The target is an SH3 domain-containing protein from Paracoccus tegillarcae.

Target sequence: MRRAHVSALLALTIATGCAAGSGAVVKGAGSDDLLKLRGGPGLDQEIIIGLPDGARLTRQNCVTNNGKVWCWVFLTEKPSVSGYVSADYLAHR

Starting minibinder sequence: MIKMFLAKHKKYDYYLVHDPESKKLSFEVYENDKFVDIIEMDYKTDKLSSESILEAIDYFLKEINL

The predicted pose of the binder on its target:
Amino acid sequence: MRRAHVSALLALTIATGCAAGSGAVVKGAGSDDLLKLRGGPGLDQEIIIGLPDGARLTRQNCVTNNGKVWCWVFLTEKPSVSGYVSADYLAHR
Amino acid sequence: MIKMFLAKHKKYDYYLVHDPESKKLSFEVYENDKFVDIIEMDYKTDKLSSESILEAIDYFLKEINL
């Protein structure tokens, strides 16, 4: 609401403010597994939904945590479904 | 019969279930590890493939109004 709140939010949103969505598709999760969409960047973060190979995503900003890259994504056809996934399973579409 | 965790929404856990005999997909719904409901999908497939899972996800999202 005030300038002080904007300054704090801008510091947190620098990564999101630099975001340019790119088309991605889930690849390499395997036939018996799902790429986990999570609430945060890490294997210890709560799973929201599982995504199979071929799911179409829009990728935004990524962060590195303990040597692993995690990207904020959303389902291209349903953007309200969003979260972090391991970048190891993202391919360009 | 294959059963895999699919999603968590509000207080419910949802599992995608494929019955190879009937070839049907369904969603088992749990609250605090207790079965509370099942949602059947009008979709048949010989196996639980990426294509069938994507169909199930689309159906699931429509059912819970996401």

All structures and binding effects described here are computed predictions that only experiments could confirm.

The first mutant pairs the binder edits Leu6Tyr and Leu54Trp, and it is a far poorer predicted binder than the starting design. Leu6, on the binder's first strand, makes a backbone hydrogen bond with target Gly50, while Leu54, on its helix, rests against target Pro52 and Ala55. With both aromatic rings in place, the binder cannot be reliably positioned. Their bulk may be responsible, but neither edit can be singled out. The starting sequence remains the working design.

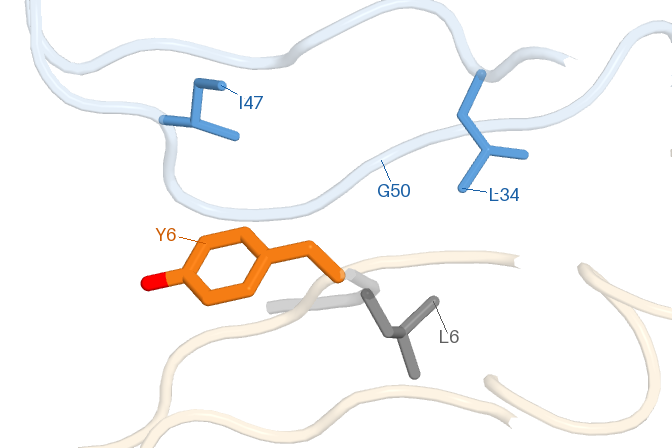
Leu6Tyr is overlaid on the earlier pose, with the old side chain in gray, the new one in orange and target Leu34, Ile47 and Gly50 in blue. Each close-up shows one of several predicted models, with close polar atoms joined by dashes; the text counts only contacts that most of the models share.

Phe60Arg, on the helix, underperforms badly in silico. The original phenylalanine lies against target Ile49, whereas the arginine mutant has no convincing bound arrangement. A charged, flexible side chain is probably a poor substitute for a ring covering a hydrophobic residue.

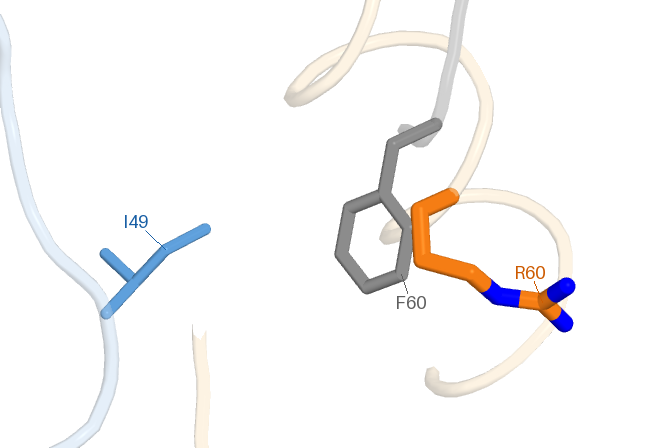
Phe60Arg is shown beside target Ile49.

With Ala7Gly, on the first strand, the modelled interface deteriorates sharply. Ala7 also touches target Ile49, and without its methyl group the binder's placement becomes uncertain. Glycine removes a little nonpolar surface and makes a strand more flexible, and either effect could matter here.

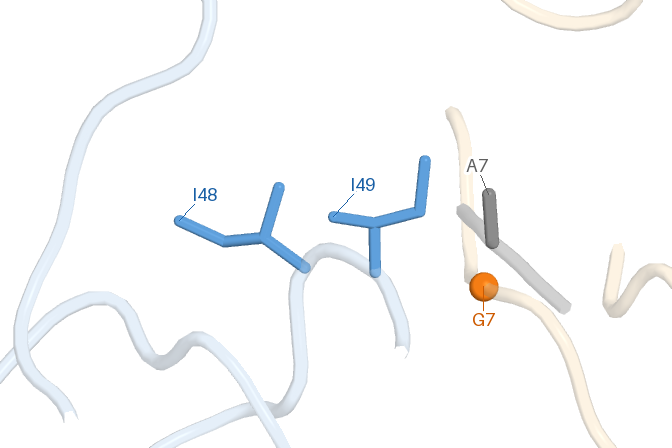
Ala7Gly is shown with target Ile48 and Ile49.

The Leu6Ile mutant is expected to be a much weaker binder. Leu6 bonds to target Gly50 through its backbone, which isoleucine could do in principle, yet no dependable complex emerges. Branching closer to the backbone may disturb the local fit, though the contacts alone do not explain the result.

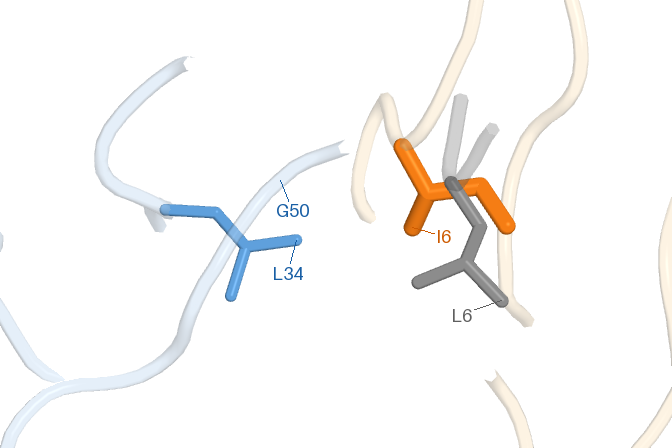
Leu6Ile appears near target Leu34 and Gly50.

Ala7Trp gives a far poorer predicted binder. Where alanine sets a single methyl against target Ile49, tryptophan brings a double ring, and the binder no longer has a well-defined position. Taken with the glycine result, this suggests a space that needs filling but has little room to spare.

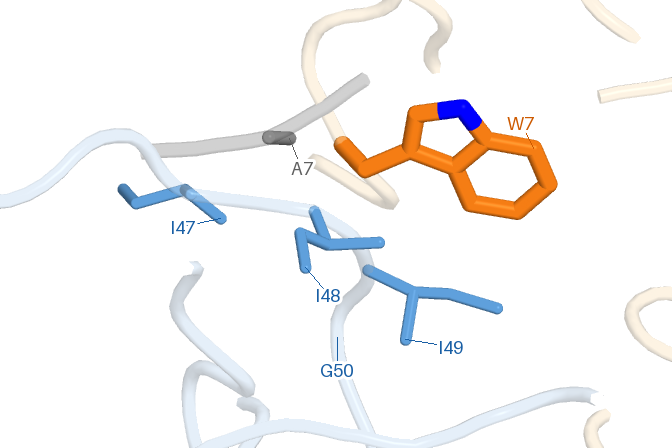
Ala7Trp is shown along target Ile47, Ile48, Ile49 and Gly50.

Ala7Pro underperforms the working design by a wide margin in silico. Besides touching target Ile49, Ala7 sits between binder Leu6 and Lys8, whose backbones bond to target Gly50 and Ile48. Proline lacks an amide hydrogen and tends to distort strands, which may be why this mutant finds no reliable fit.

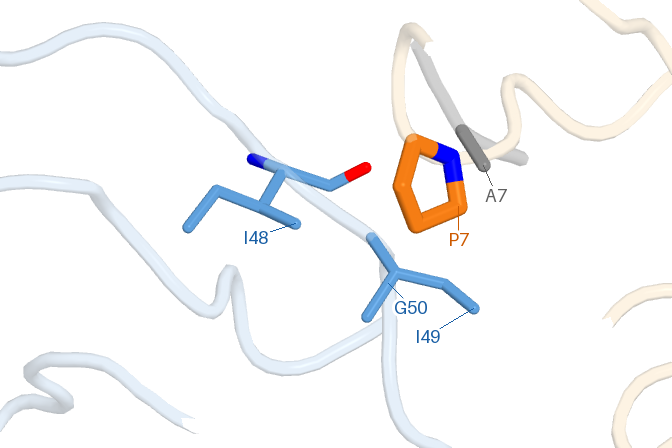
Ala7Pro is overlaid on the earlier pose beside target Ile48, Ile49 and Gly50.

Earlier on the same strand, Met4Ala makes the modelled interface deteriorate severely. Methionine reaches target Leu34, and once it is shortened the bound arrangement is unclear. Alanine is probably too small to keep that hydrophobic contact.

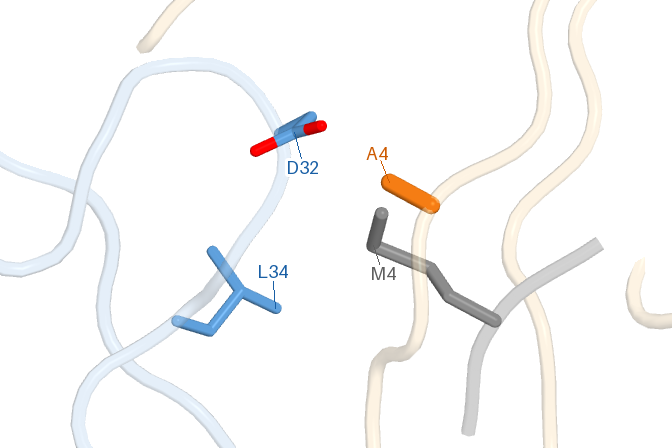
Met4Ala is shown with target Asp32 and Leu34.

The mutant combining Ile53Met and Asn65Gly is expected to be a stronger binder. On the helix, Ile53 touches target Leu34 and Pro52, and methionine keeps both while adding Ser31. Nearby, binder Ser50 gains a contact with target Asp53, and binder Leu54 gains one with target Gly54. Position 65, in a loop, has no lasting contact before or after. The longer, more flexible methionine may help the helix settle against the target's loops, although a contribution from glycine cannot be excluded. Both edits enter the working design.

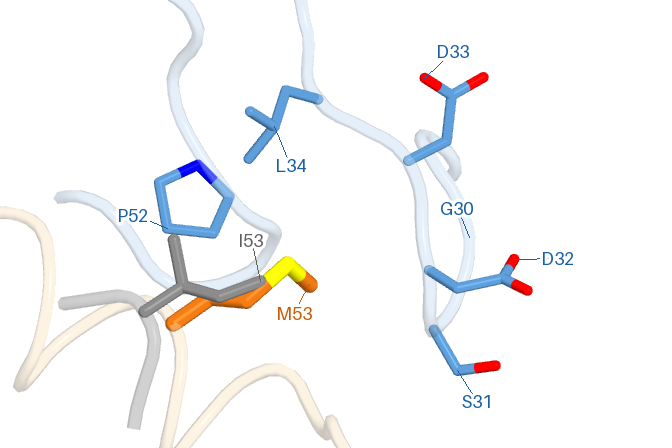
Ile53Met is shown with the target loop from Gly30 to Leu34 and with target Pro52.

Leu48Lys, in a binder loop, underperforms this new working design in silico. Leucine only grazes target Ser31, and lysine makes no consistent contact. Elsewhere, binder Ile2 now meets target Asp32, and binder Leu6 meets target Ile49 and Gly50. However, the backbone bond from binder Lys8 to target Ile48 disappears, as does the contact of binder Ser50 with target Asp53. The edit seems to shift the binder in a way that costs more than it gains.

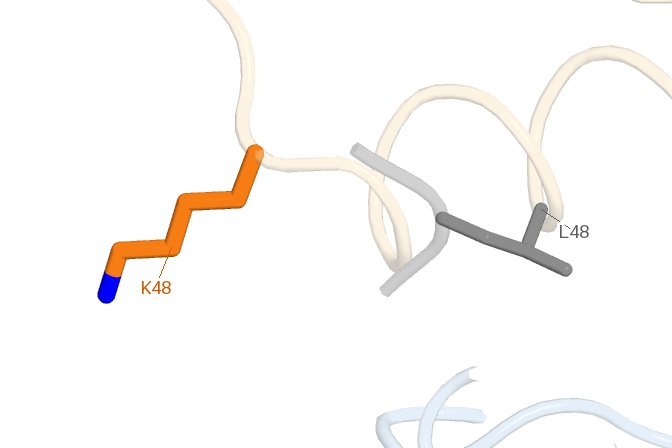
Leu48Lys is shown with the old binder overlaid on the new pose and no target residue close enough to draw.

Together, Leu25Ala and Leu66Ile make a poorer predicted binder. Position 25, on the third strand, has no persistent target contact in either form, and position 66 keeps its backbone hydrogen bond to target Lys78. Binder Leu61 even gains a contact with target Ile49, so the contacts do not account for the decline. Trimming Leu25 might loosen the binder's own fold, but the two effects cannot be separated.

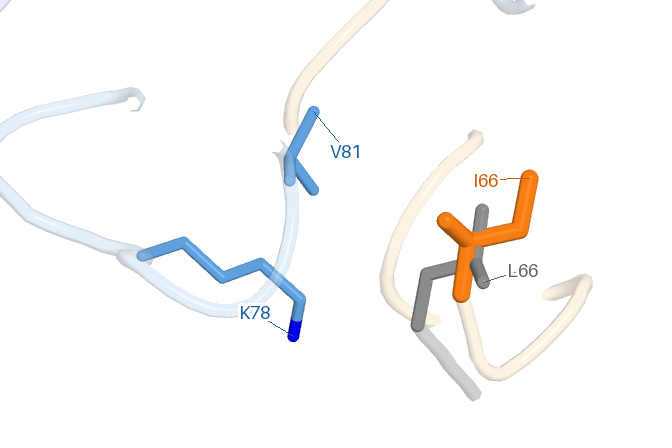
Leu66Ile appears beside target Lys78 and Val81.

With Ile57Leu, the modelled interface improves. Isoleucine at this helix position touches target Pro52, while leucine reaches both Pro52 and Ile49. Moving the branch point outward appears to let a side chain of the same size bridge two hydrophobic residues, and leucine also tends to suit helices better. The working design now carries Ile53Met, Ile57Leu and Asn65Gly.

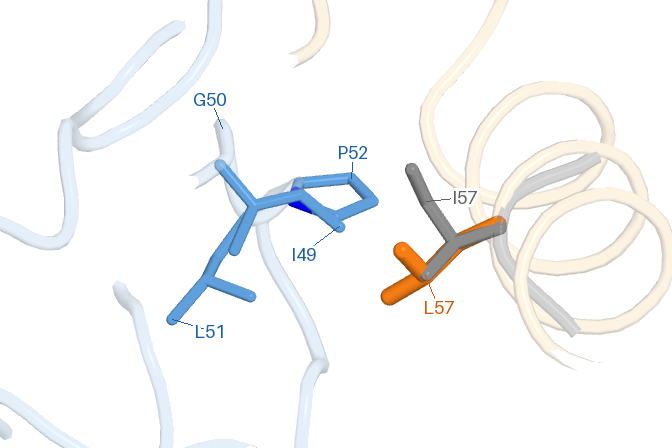
Ile57Leu is shown against target Ile49, Gly50, Leu51 and Pro52.

Ala7Phe with Leu54Trp is expected to give a much weaker binder. In the working design, Ala7 meets target Ile49, and Leu54 lies across target Pro52, Gly54 and Ala55. Enlarging both leaves no trustworthy placement. Crowding at position 7 would agree with the Ala7Trp result, though either edit could contribute.

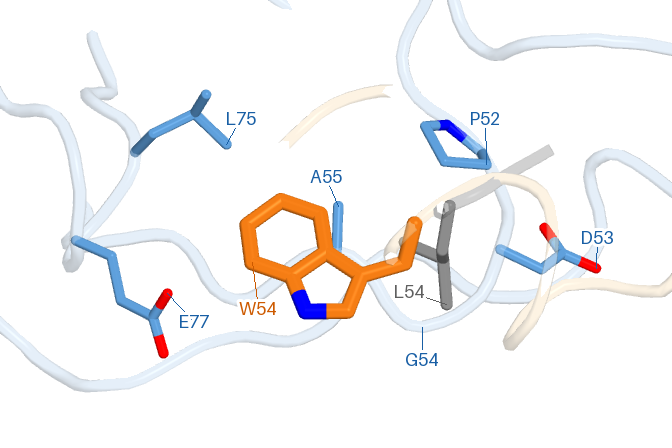
Leu54Trp is shown among target residues including Pro52, Gly54, Ala55 and Leu75.

Leu54Phe, on its own, underperforms heavily in silico. Phenylalanine touches the same target residues as leucine, Pro52, Gly54 and Ala55, so no lost partner explains the drop. A flat, rigid ring may fit this surface less comfortably, which would also be consistent with both mutants containing Leu54Trp.

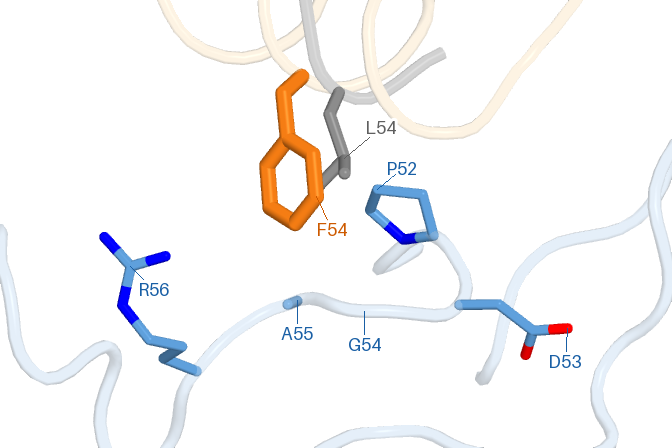
Leu54Phe is shown along the target stretch from Pro52 to Arg56.

Back in the binder's loop, Leu48Asn yields a poorer predicted binder. Both side chains merely brush target Ser31, leaving no obvious cause at the interface. Since lysine also fares worse here, leucine's hydrophobic character may help support the loop leading into the helix.

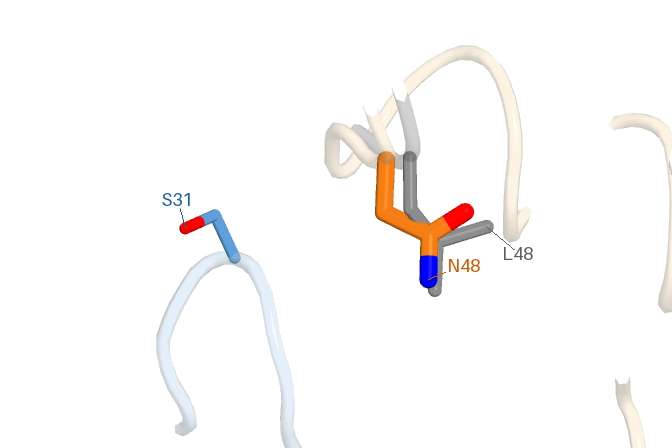
Leu48Asn appears near target Ser31.

Met4Ile leaves predicted binding about the same. Isoleucine keeps the contacts that methionine makes in the working design, with target Asp32 and Leu34. Set against Met4Ala, this suggests that the position needs enough nonpolar bulk but is flexible about its shape. The working design keeps Met4.

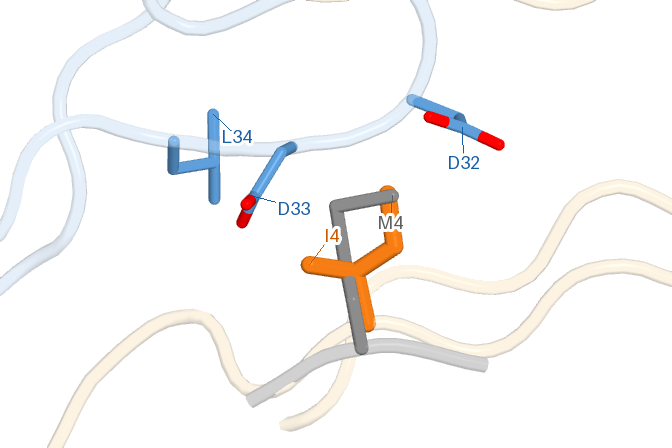
Met4Ile is shown with target Asp32, Asp33 and Leu34.

When Ala7Val is combined with Leu57Ile, the modelled interface deteriorates greatly. Ala7 and Leu57 both touch target Ile49, with Leu57 also reaching Pro52, and the mutant cannot be placed with any certainty. Leu57Ile undoes an earlier gain, but previous designs form an interface with isoleucine there. That casts suspicion on valine's extra bulk, without isolating it.

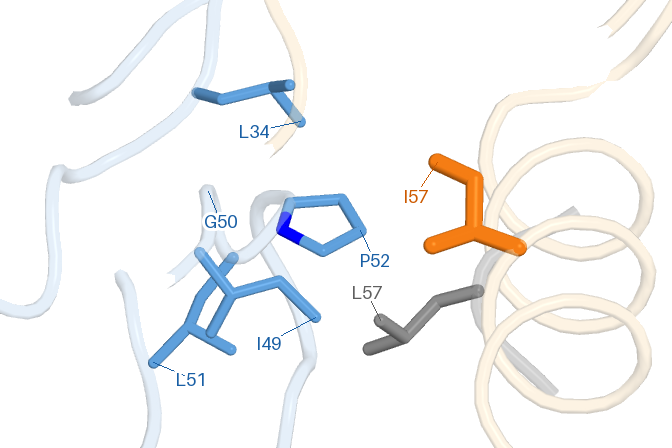
Leu57Ile is overlaid on the earlier pose near target residues including Leu34, Ile49 and Pro52.

The mutant with Ser49Asp and Leu61Tyr is a far poorer predicted binder. Binder Ser49, in a loop, only skims target Ser31, while Leu61, on the helix, rests on target Val81. After the edits, no clear binding arrangement remains. Tyrosine could crowd the end of the helix, or aspartate could be repelled by target Asp32 and Asp33, and the pair does not reveal which matters. Neither edit is kept.

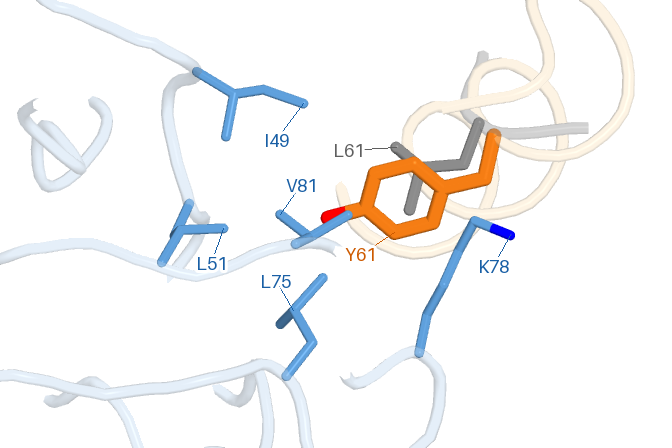
Leu61Tyr is shown with target Ile49, Leu51, Leu75, Lys78 and Val81.

The best design overall carries Ile53Met, Ile57Leu and Asn65Gly. It is expected to be a much stronger binder than the starting design, and its interface is predicted with confidence.

Final sequence: MIKMFLAKHKKYDYYLVHDPESKKLSFEVYENDKFVDIIEMDYKTDKLSSESMLEALDYFLKEIGL

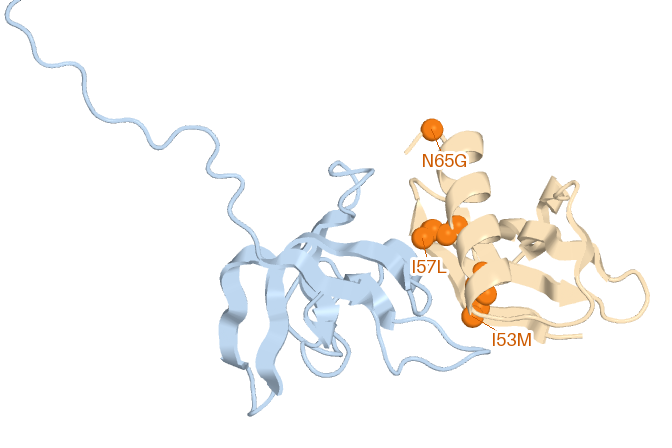
The final complex is shown with the target in pale blue, the binder in pale orange and the side chains that differ from the start as orange spheres.

For this target, the predictions favor a binder that pairs a strand with the target's backbone and lays a hydrophobic helix face alongside it. On the strand, binder Leu6 and Lys8 hydrogen-bond to target Gly50 and Ile48, and binder Phe5 covers target Ile47. Position 6 does best as leucine, and position 7 as alanine, whose small methyl meets target Ile49. Position 4 needs a larger nonpolar side chain, such as methionine or isoleucine, to reach target Asp32 and Leu34.

On the helix, the favored side chains gather around target Ile49 and Pro52. Binder Leu57 bridges the two, and Phe60 adds a ring against Ile49. Binder Met53, tested only alongside Gly65, spans target Ser31 and Pro52, while Leu54 covers target Pro52, Gly54 and Ala55. At the edges, binder Ser50 meets target Asp53, Leu61 meets target Val81, and the backbone of Leu66 bonds to target Lys78.

The predictions argue against glycine, proline or bulky residues at binder position 7, a very short side chain at 4, aromatic rings at 54, arginine at 60 and polar replacements for Leu48. They favor hydrophobic side chains of closely matched shape, since even an exchange between leucine and isoleucine changes the computed outcome at positions 6 and 57.